# Designing a minibinder for a LytTR family regulator

The target is a LytTR family transcriptional regulator from Eubacteriales, possibly just one domain of it.

Target sequence: MKLELIRIAKKKDEKIQIYYKEQSSLIQRIVELVEAEDIERLEGSNDKAEKVPIKISEILYFEAVDKRVFAYLKSEVYQVHYSLSEIEHHFKSHGFVRINKSTVINIYHIETIRPELNMRVKAILDNKEFLFINRTYKRQFEKFLKERITR

Starting binder: DEAAESLLKLVKEQIESKEDSREYPVYDSPNFRFYVQVRRFPSDDEDDEKLRVTFIASTKNGDYLAFHVFISPDEDSITEAIEEFLKKVRERLQ

The two are predicted to dock like this:
Amino acid sequence: MKLELIRIAKKKDEKIQIYYKEQSSLIQRIVELVEAEDIERLEGSNDKAEKVPIKISEILYFEAVDKRVFAYLKSEVYQVHYSLSEIEHHFKSHGFVRINKSTVINIYHIETIRPELNMRVKAILDNKEFLFINRTYKRQFEKFLKERITR
Amino acid sequence: DEAAESLLKLVKEQIESKEDSREYPVYDSPNFRFYVQVRRFPSDDEDDEKLRVTFIASTKNGDYLAFHVFISPDEDSITEAIEEFLKKVRERLQ
Repeated sequence: MKLELIRIAKKKDEKIQIYYKEQSSLIQRIVELVEAEDIERLEGSNDKAEKVPIKISEILYFEAVDKRVFAYLKSEVYQVHYSLSEIEHHFKSHGFVRINKSTVINIYHIETIRPELNMRVKAILDNKEFLFINRTYKRQFEKFLKERITR
Repeated sequence: DEAAESLLKLVKEQIESKEDSREYPVYDSPNFRFYVQVRRFPSDDEDDEKLRVTFIASTKNGDYLAFHVFISPDEDSITEAIEEFLKKVRERLQ
């Protein structure tokens, strides 16, 4: 069995291709690992109070409002039962970093980063929303990006 | 009623504000505390601007309802969203 690793531009989507004759136990385990990483989910609540499994990779940011935390997706919003501190800690590997007192952003959903007046940073997301990284959080945010994007 | 007019005023004030603020203006009533946030979506076509409007109602004992809508910025759309929100509040929190 040959393994090929192909480095691509950071803007291109990564993919895994498996060429096989029979789905061996090794291939099945690789498929299970890839699917498990892609199916990592958390429980949220919609506006009808229904429980919904949320794919963590689809969350653009979390925002705290009135001691409650909401997960914002491209066009949907769910309540979650995590604090922002828990999100920072547990989902750091999924790209989540605190950008102010009430917001944790997913860096993998940022399309554009622009400097702004008053030493803020503007992040424009996949759904065209924008968020501001406050002066206090700017260094932490930039370090987080550098560790994950430029390496 | 009085809540609907107050919420409409808060939404209109946020639409007219040119500040990039993430504040949630609050309207207190005898039984509920209401939070409102309005965000604009950029559009390639200036006539296609949409708003994400978040309404939250909470009671003194901690029950709450959050209602998120994506609507056009015209007053009729905003009024309809407020009326729908208040209907849900009456049905689920009273």

Every structure and binding outcome here comes from prediction, and none is measured.

## 1. K88R

Problem: Does K88R improve the predicted fit to the target?

Solution: No, predicted binding worsens. The substitution keeps a positive charge in the binder's second helix. Neither the start nor the variant docks reliably, so no contact explains the drop. The start remains the working design.

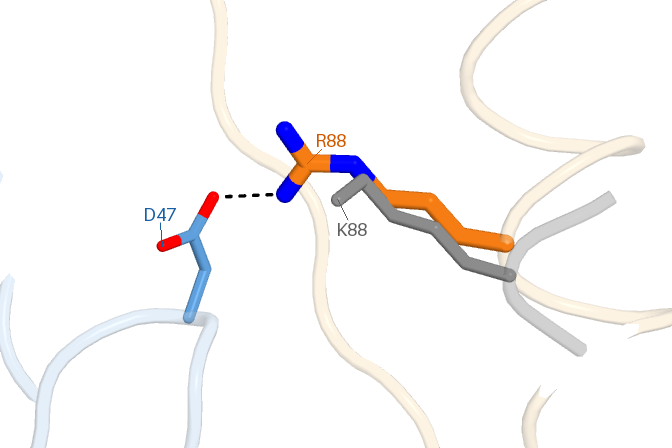
K88R beside target Asp47, with the old side chain gray, the new one orange and target residues blue. These views use one predicted model apiece and draw its polar contacts as dashes; the text counts only contacts that most of the models share.

## 2. R22V/L65F

Problem: If R22V/L65F were built, would it be expected to outbind the working design?

Solution: Probably not; it would fall short. The binder loses a charge from a loop and gains an aromatic ring on its fourth strand. Its placement stays uncertain, leaving the loss unexplained.

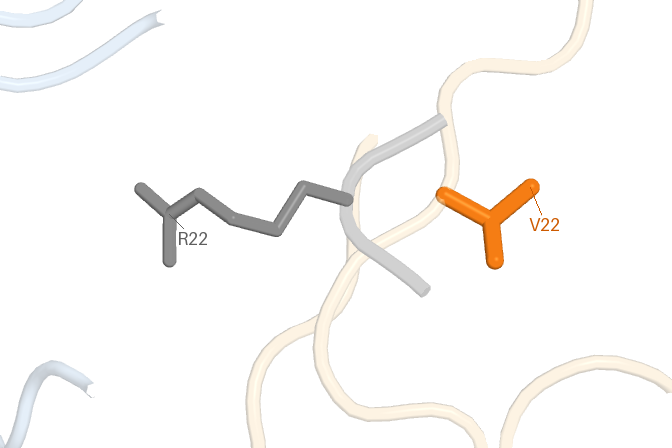
R22V, with no target residue near enough to draw.

## 3. F67P

Problem: A quick check on F67P: predicted gain, loss or wash?

Solution: A loss. Proline lacks the backbone NH used in strand pairing, so it may disturb the binder's fourth strand, though there is no dependable complex to confirm this.

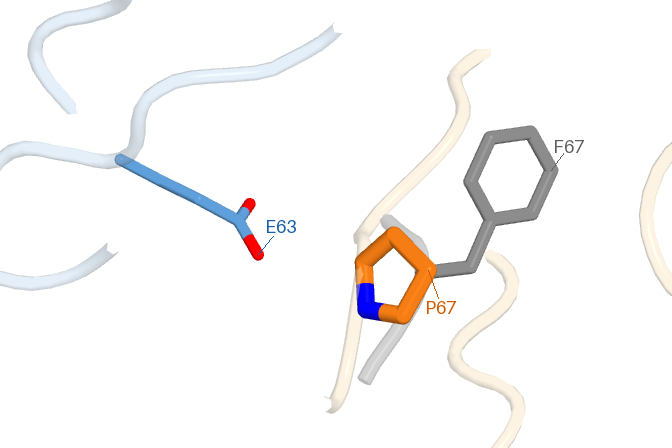
F67P with target Glu63.

## 4. R22M

Problem: Is R22M positive, negative or null for predicted affinity?

Solution: Negative, most likely. Like valine before it, methionine removes this binder loop's arginine without yielding a settled binding mode. Contacts offer no explanation.

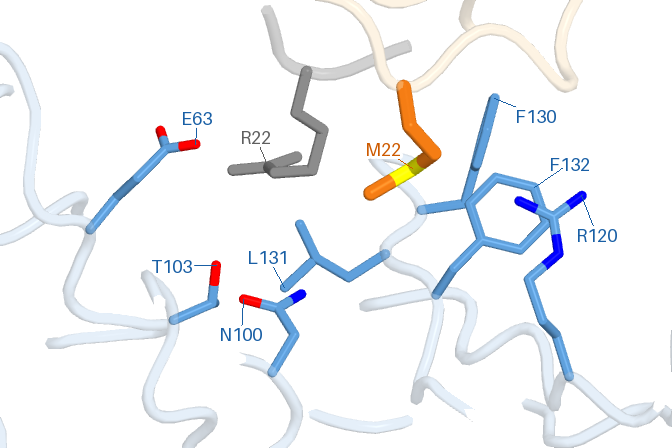
R22M with target residues including Arg120, Phe130, Leu131 and Phe132.

## 5. F70E

Problem: How does F70E change modelled binding?

Solution: It erodes binding. An acid replaces an aromatic ring on the binder's fourth strand, perhaps costing hydrophobic packing, but neither version is placed well enough to tell.

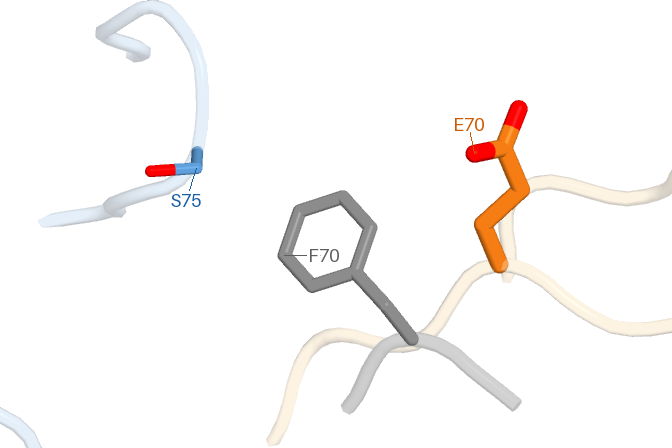
F70E with target Ser75.

## 6. I56E/S58N/L65F

Problem: Does I56E/S58N/L65F make the binder a better predicted match for the target?

Solution: No, predicted binding weakens. The binder's third strand becomes more polar and its fourth bulkier. Docking remains unresolved, and the effects cannot be separated. The working design is still the starting sequence.

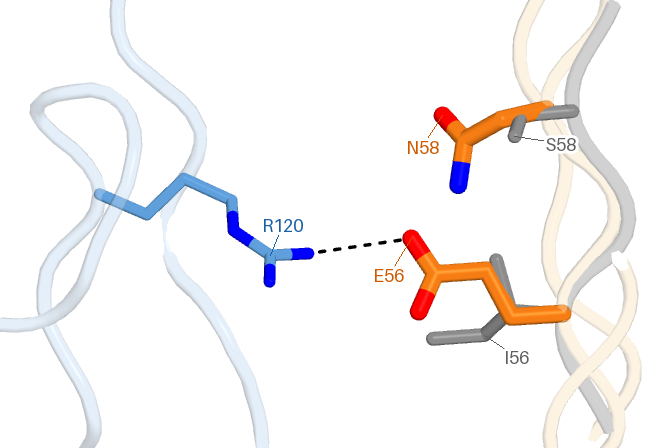
I56E/S58N with target Arg120.

## 7. K18E/R40L/P42E

Problem: Would K18E/R40L/P42E be expected to beat the working design?

Solution: Most likely, yes. A credible complex appears where there was none. Binder Leu40, on the second strand, packs against target Phe130, and their backbones hydrogen-bond. In the following loop, binder Glu42 forms salt bridges with target Arg114 and Lys122, rests on Ile124 and pairs its backbone with Lys128. Binder Glu18, in another loop, only grazes target Arg120 and Phe132.

The binder seems to latch onto a target strand edge, with an acid answering the nearby positive charges. No single substitution can take the credit here, and all three enter the working design.

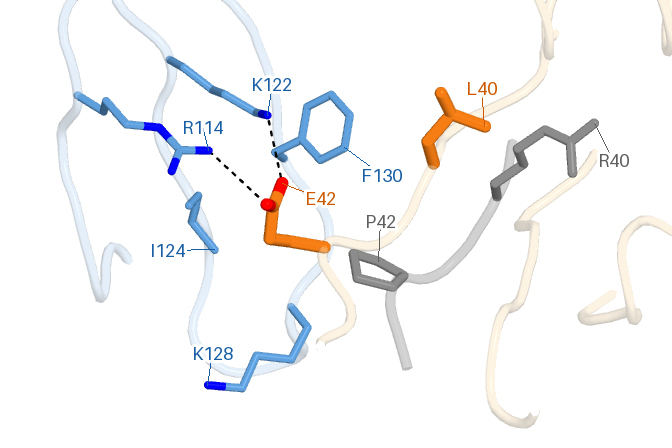
R40L/P42E with target Arg114, Lys122, Ile124, Lys128 and Phe130.

## 8. L40Y

Problem: Is L40Y a gain, a loss or a wash in predicted binding?

Solution: A loss. Binder Leu40 offers packing and backbone pairing to target Phe130, whereas with tyrosine the complex is no longer placed reliably. The polar hydroxyl may suit this spot poorly, but the contacts do not establish that. Leucine stays.

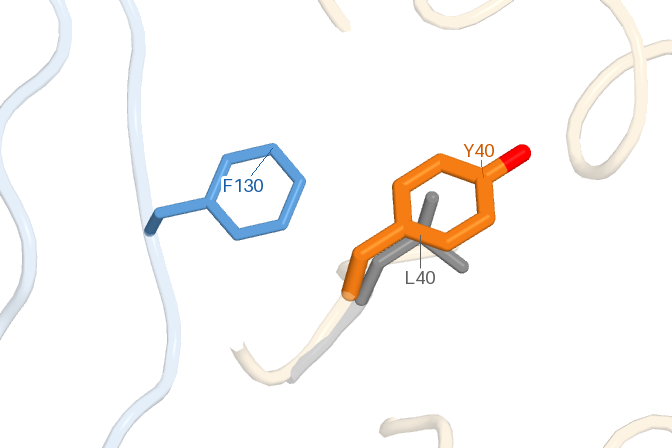
L40Y with target Phe130.

## 9. F41N/G62E

Problem: How does F41N/G62E rate for predicted affinity: positive, negative or null?

Solution: Strongly negative, and the docking becomes uncertain. In the working design, the loop residue Phe41 lies across target Asn127, Lys128 and Glu129, while the backbone of binder Gly62, on the fourth strand, hydrogen-bonds to target Arg68. Asparagine offers less packing surface, and glutamate may not tolerate a conformation open to glycine. Either could be responsible, and neither is kept.

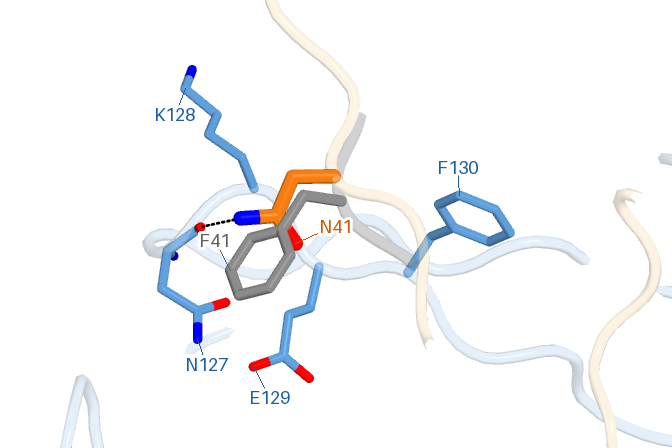
F41N with target Asn127, Lys128, Glu129 and Phe130.

## 10. L40R/R52M/F70L

Problem: Briefly, what does L40R/R52M/F70L do to computed binding?

Solution: It erodes binding severely, leaving no trustworthy complex. Binder Arg52, on the third strand, normally forms a salt bridge with target Glu129, packs against Tyr72, and hydrogen-bonds to Tyr61 and the backbone of Leu73 and Lys74. Methionine cannot reproduce that polar network.

The variant also puts a charge where binder Leu40 meets target Phe130, and removes the ring that binder Phe70 rests on target Ser75. The blame cannot be divided, and all three substitutions are dropped.

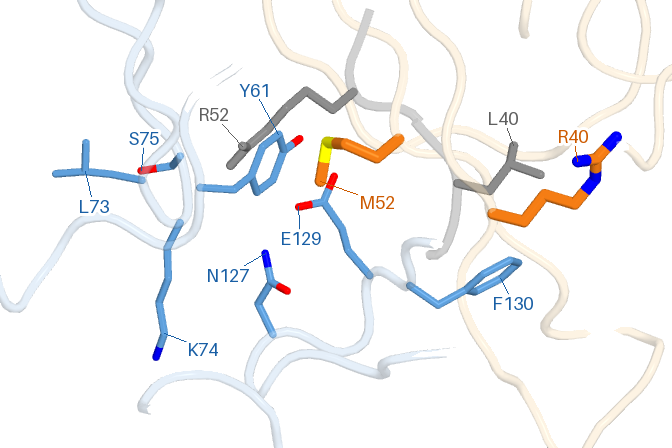
L40R/R52M with target residues including Tyr61, Leu73, Lys74, Glu129 and Phe130.

## 11. S21D

Problem: Does S21D improve complementarity in the modelled interface?

Solution: Yes, predicted binding improves. Neither serine nor aspartate at this binder loop position keeps a lasting contact with the target. Its neighbors do gain: the backbone of binder Glu18 hydrogen-bonds to target Arg120, and binder Asp20 packs against the same arginine. The benefit is plausibly indirect, through loop shape or added negative charge. Asp21 joins the working design.

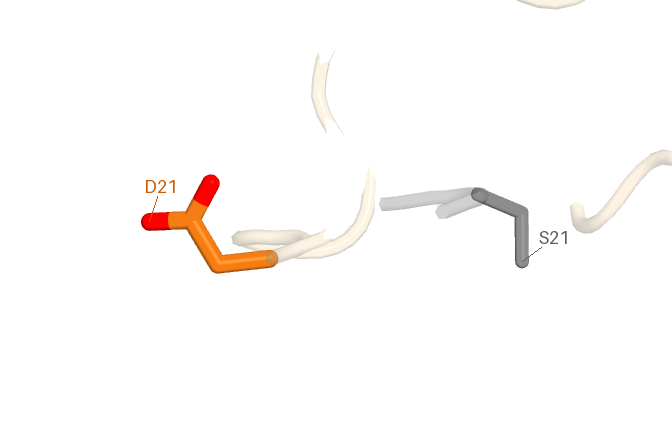
S21D, with no target residue close enough to show.

## 12. E42P

Problem: Assuming E42P were made, should we expect it to outbind the working design?

Solution: Probably not; it would fall far short. Binder Glu42 bridges to target Arg114 and Lys122, packs on Ile124 and pairs with the backbone of Lys128. Proline has neither the charge nor a backbone NH, and the defined binding mode disappears. This lone reversal shows that position 42 matters, though not whether charge or backbone matters more. Glutamate stays.

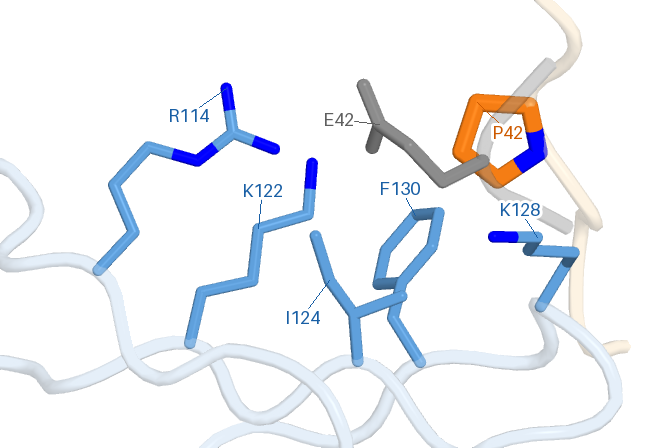
E42P with target Arg114, Lys122, Ile124, Lys128 and Phe130.

## 13. Q37R/S58I

Problem: Gain, loss or wash: what is predicted for Q37R/S58I?

Solution: A gain. On the binder's second strand, Gln37 hydrogen-bonds to target Glu63, whereas Arg37 packs against it and forms a salt bridge. On the third strand, Ile58 trades serine's hydrogen bond to target Asp66 for packing on Asp66 and Arg68.

Elsewhere, binder Arg33 gains a salt bridge with target Asp66, binder Asp20 shifts from target Arg120 to the backbone of Phe132, and binder Tyr24 loses its hydrogen bond to target Glu63. Better charge matching at this acidic patch is a reasonable inference, though the isoleucine may contribute too. Both substitutions are carried forward.

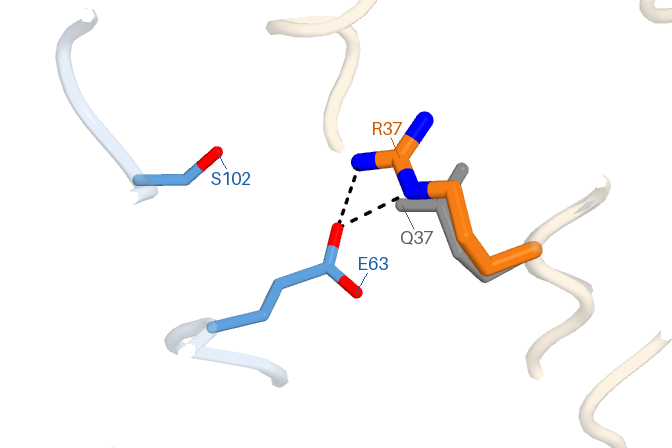
Q37R with target Glu63 and Ser102.

## 14. E18R/L40F

Problem: Should E18R/L40F be rated positive, negative or null for computed affinity?

Solution: Null, most likely. Binder Glu18 has a salt bridge and a backbone hydrogen bond to target Arg120; Arg18 gives these up and merely brushes target Phe132. Binder Phe40 keeps leucine's packing and backbone pairing with target Phe130, and binder Tyr24 gains packing on target Glu63 and Val65.

Gains and losses may cancel. Since a ring fits at position 40 here, size alone seems not to explain the tyrosine result. The working design is unchanged.

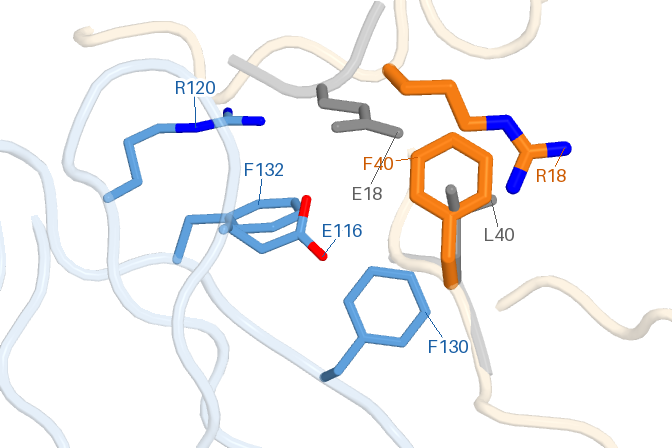
E18R/L40F with target Glu116, Arg120, Phe130 and Phe132.

## 15. L65A/K88R

Problem: In short, how does L65A/K88R affect predicted binding?

Solution: It boosts binding. Binder Leu65 only skims target Asp47, and alanine withdraws from it. Meanwhile Arg88, on the binder's second helix, forms a salt bridge with that aspartate, where lysine had no stable contact. Binder Thr54 gains a hydrogen bond to target Tyr72, and binder Tyr64 moves from the backbone of target Ser45 and Asn46 to Arg68 and Gln79.

K88R alone was unfavorable in the starting design. It may need an established interface, or the room left by alanine, so the credit belongs to the pair. Both enter the working design.

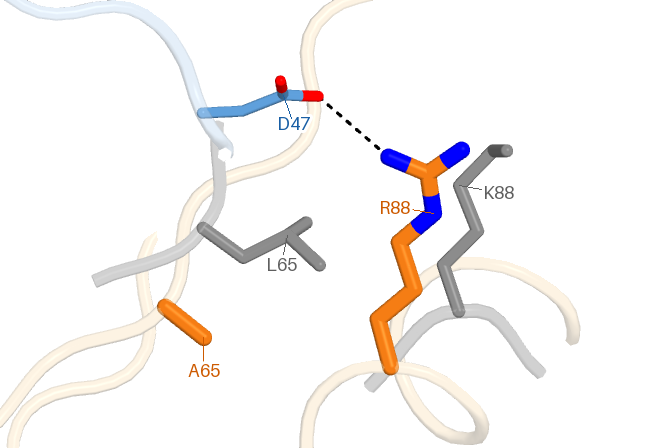
L65A/K88R with target Asp47.

## 16. R37L/L40H

Problem: Does R37L/L40H improve the computed fit at the interface?

Solution: No, predicted binding worsens. Binder Leu37 packs on target Glu63 and Val65 but cannot keep arginine's salt bridge to Glu63. Binder His40 preserves the packing and backbone pairing with target Phe130. Binder Tyr24 gains a hydrogen bond to target Glu63, while binder Tyr35 switches from that residue to Asp66, and binder Thr54 loses its bond to target Tyr72.

The missing salt bridge is a plausible cause, although the more polar histidine may also cost something. Neither substitution is kept.

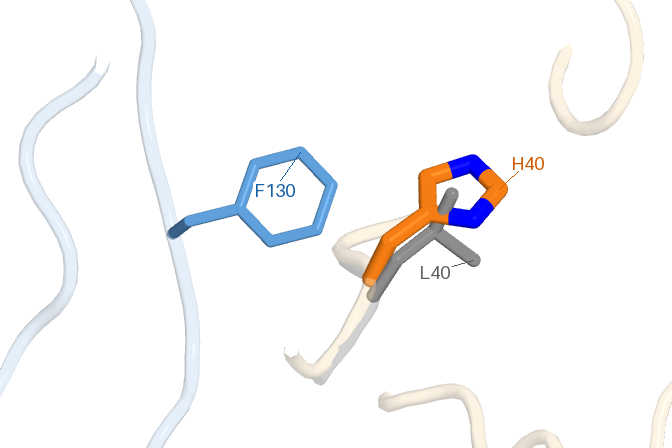
L40H with target Phe130.

## 17. A66I/V69M/T79V

Problem: If built, would A66I/V69M/T79V be expected to surpass the working design?

Solution: Probably not; they would be about even. On the binder's fourth strand, Ala66 scarcely reaches target Asp47, whereas Ile66 packs against Asp47, Phe70 and Val77. Binder positions 69, on that strand, and 79, on the second helix, make no sustained target contact before or after. The added packing brings no clear net benefit, for reasons the contacts do not reveal. The working design stands.

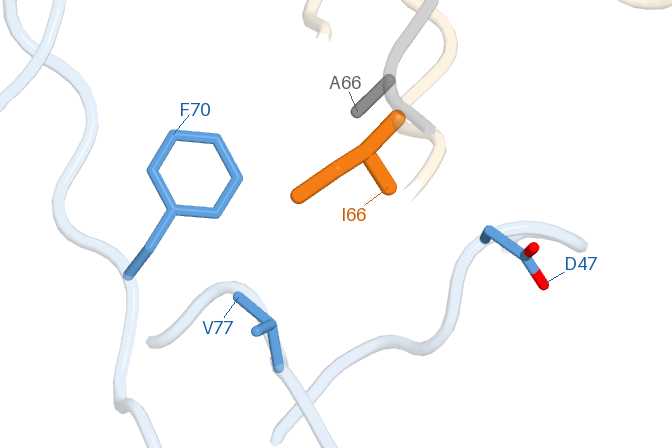
A66I with target Asp47, Phe70 and Val77.

## What the predictions favor

The best design is the variant from trial 15, carrying K18E/S21D/Q37R/R40L/P42E/S58I/L65A/K88R relative to the start. Its predicted binding is far better, and its interface is modelled with confidence.

Final binder: DEAAESLLKLVKEQIESEEDDREYPVYDSPNFRFYVRVRLFESDDEDDEKLRVTFIAITKNGDYAAFHVFISPDEDSITEAIEEFLKRVRERLQ

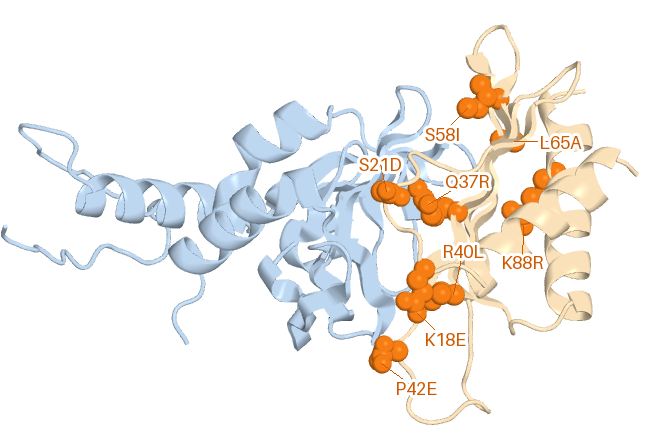
The final complex, with the target pale blue, the binder pale orange and side chains that differ from the start as orange spheres.

The predictions favor a binder that pairs its backbone with the target at Lys128 and Phe130, using binder positions 40 to 42. Position 40 suits leucine, with phenylalanine apparently tolerated. Phe41 supplies a broad packing surface, and Glu42, the best-supported single choice, meets target Arg114 and Lys122.

The target's acidic residues appear to want arginines: binder Arg37 and Arg39 at Glu63, Arg52 at Glu129, and Arg88 at Asp47, the last introduced alongside a small Ala65. Around these, binder Ile56 covers target Val65 and Phe70, binder Ile58 rests on target Asp66, and binder Gly62 and Tyr64 engage target Arg68. Aspartate at binder position 21 seems to help indirectly.

The predictions argue against proline at binder position 42 and tyrosine at 40. Less certainly, because these changes came in combination, they discourage replacing binder Phe41, Gly62, Arg37 or Arg52. Extra hydrophobic contact does not by itself promise better predicted binding, so it is best sought while preserving the backbone pairing and matched charges.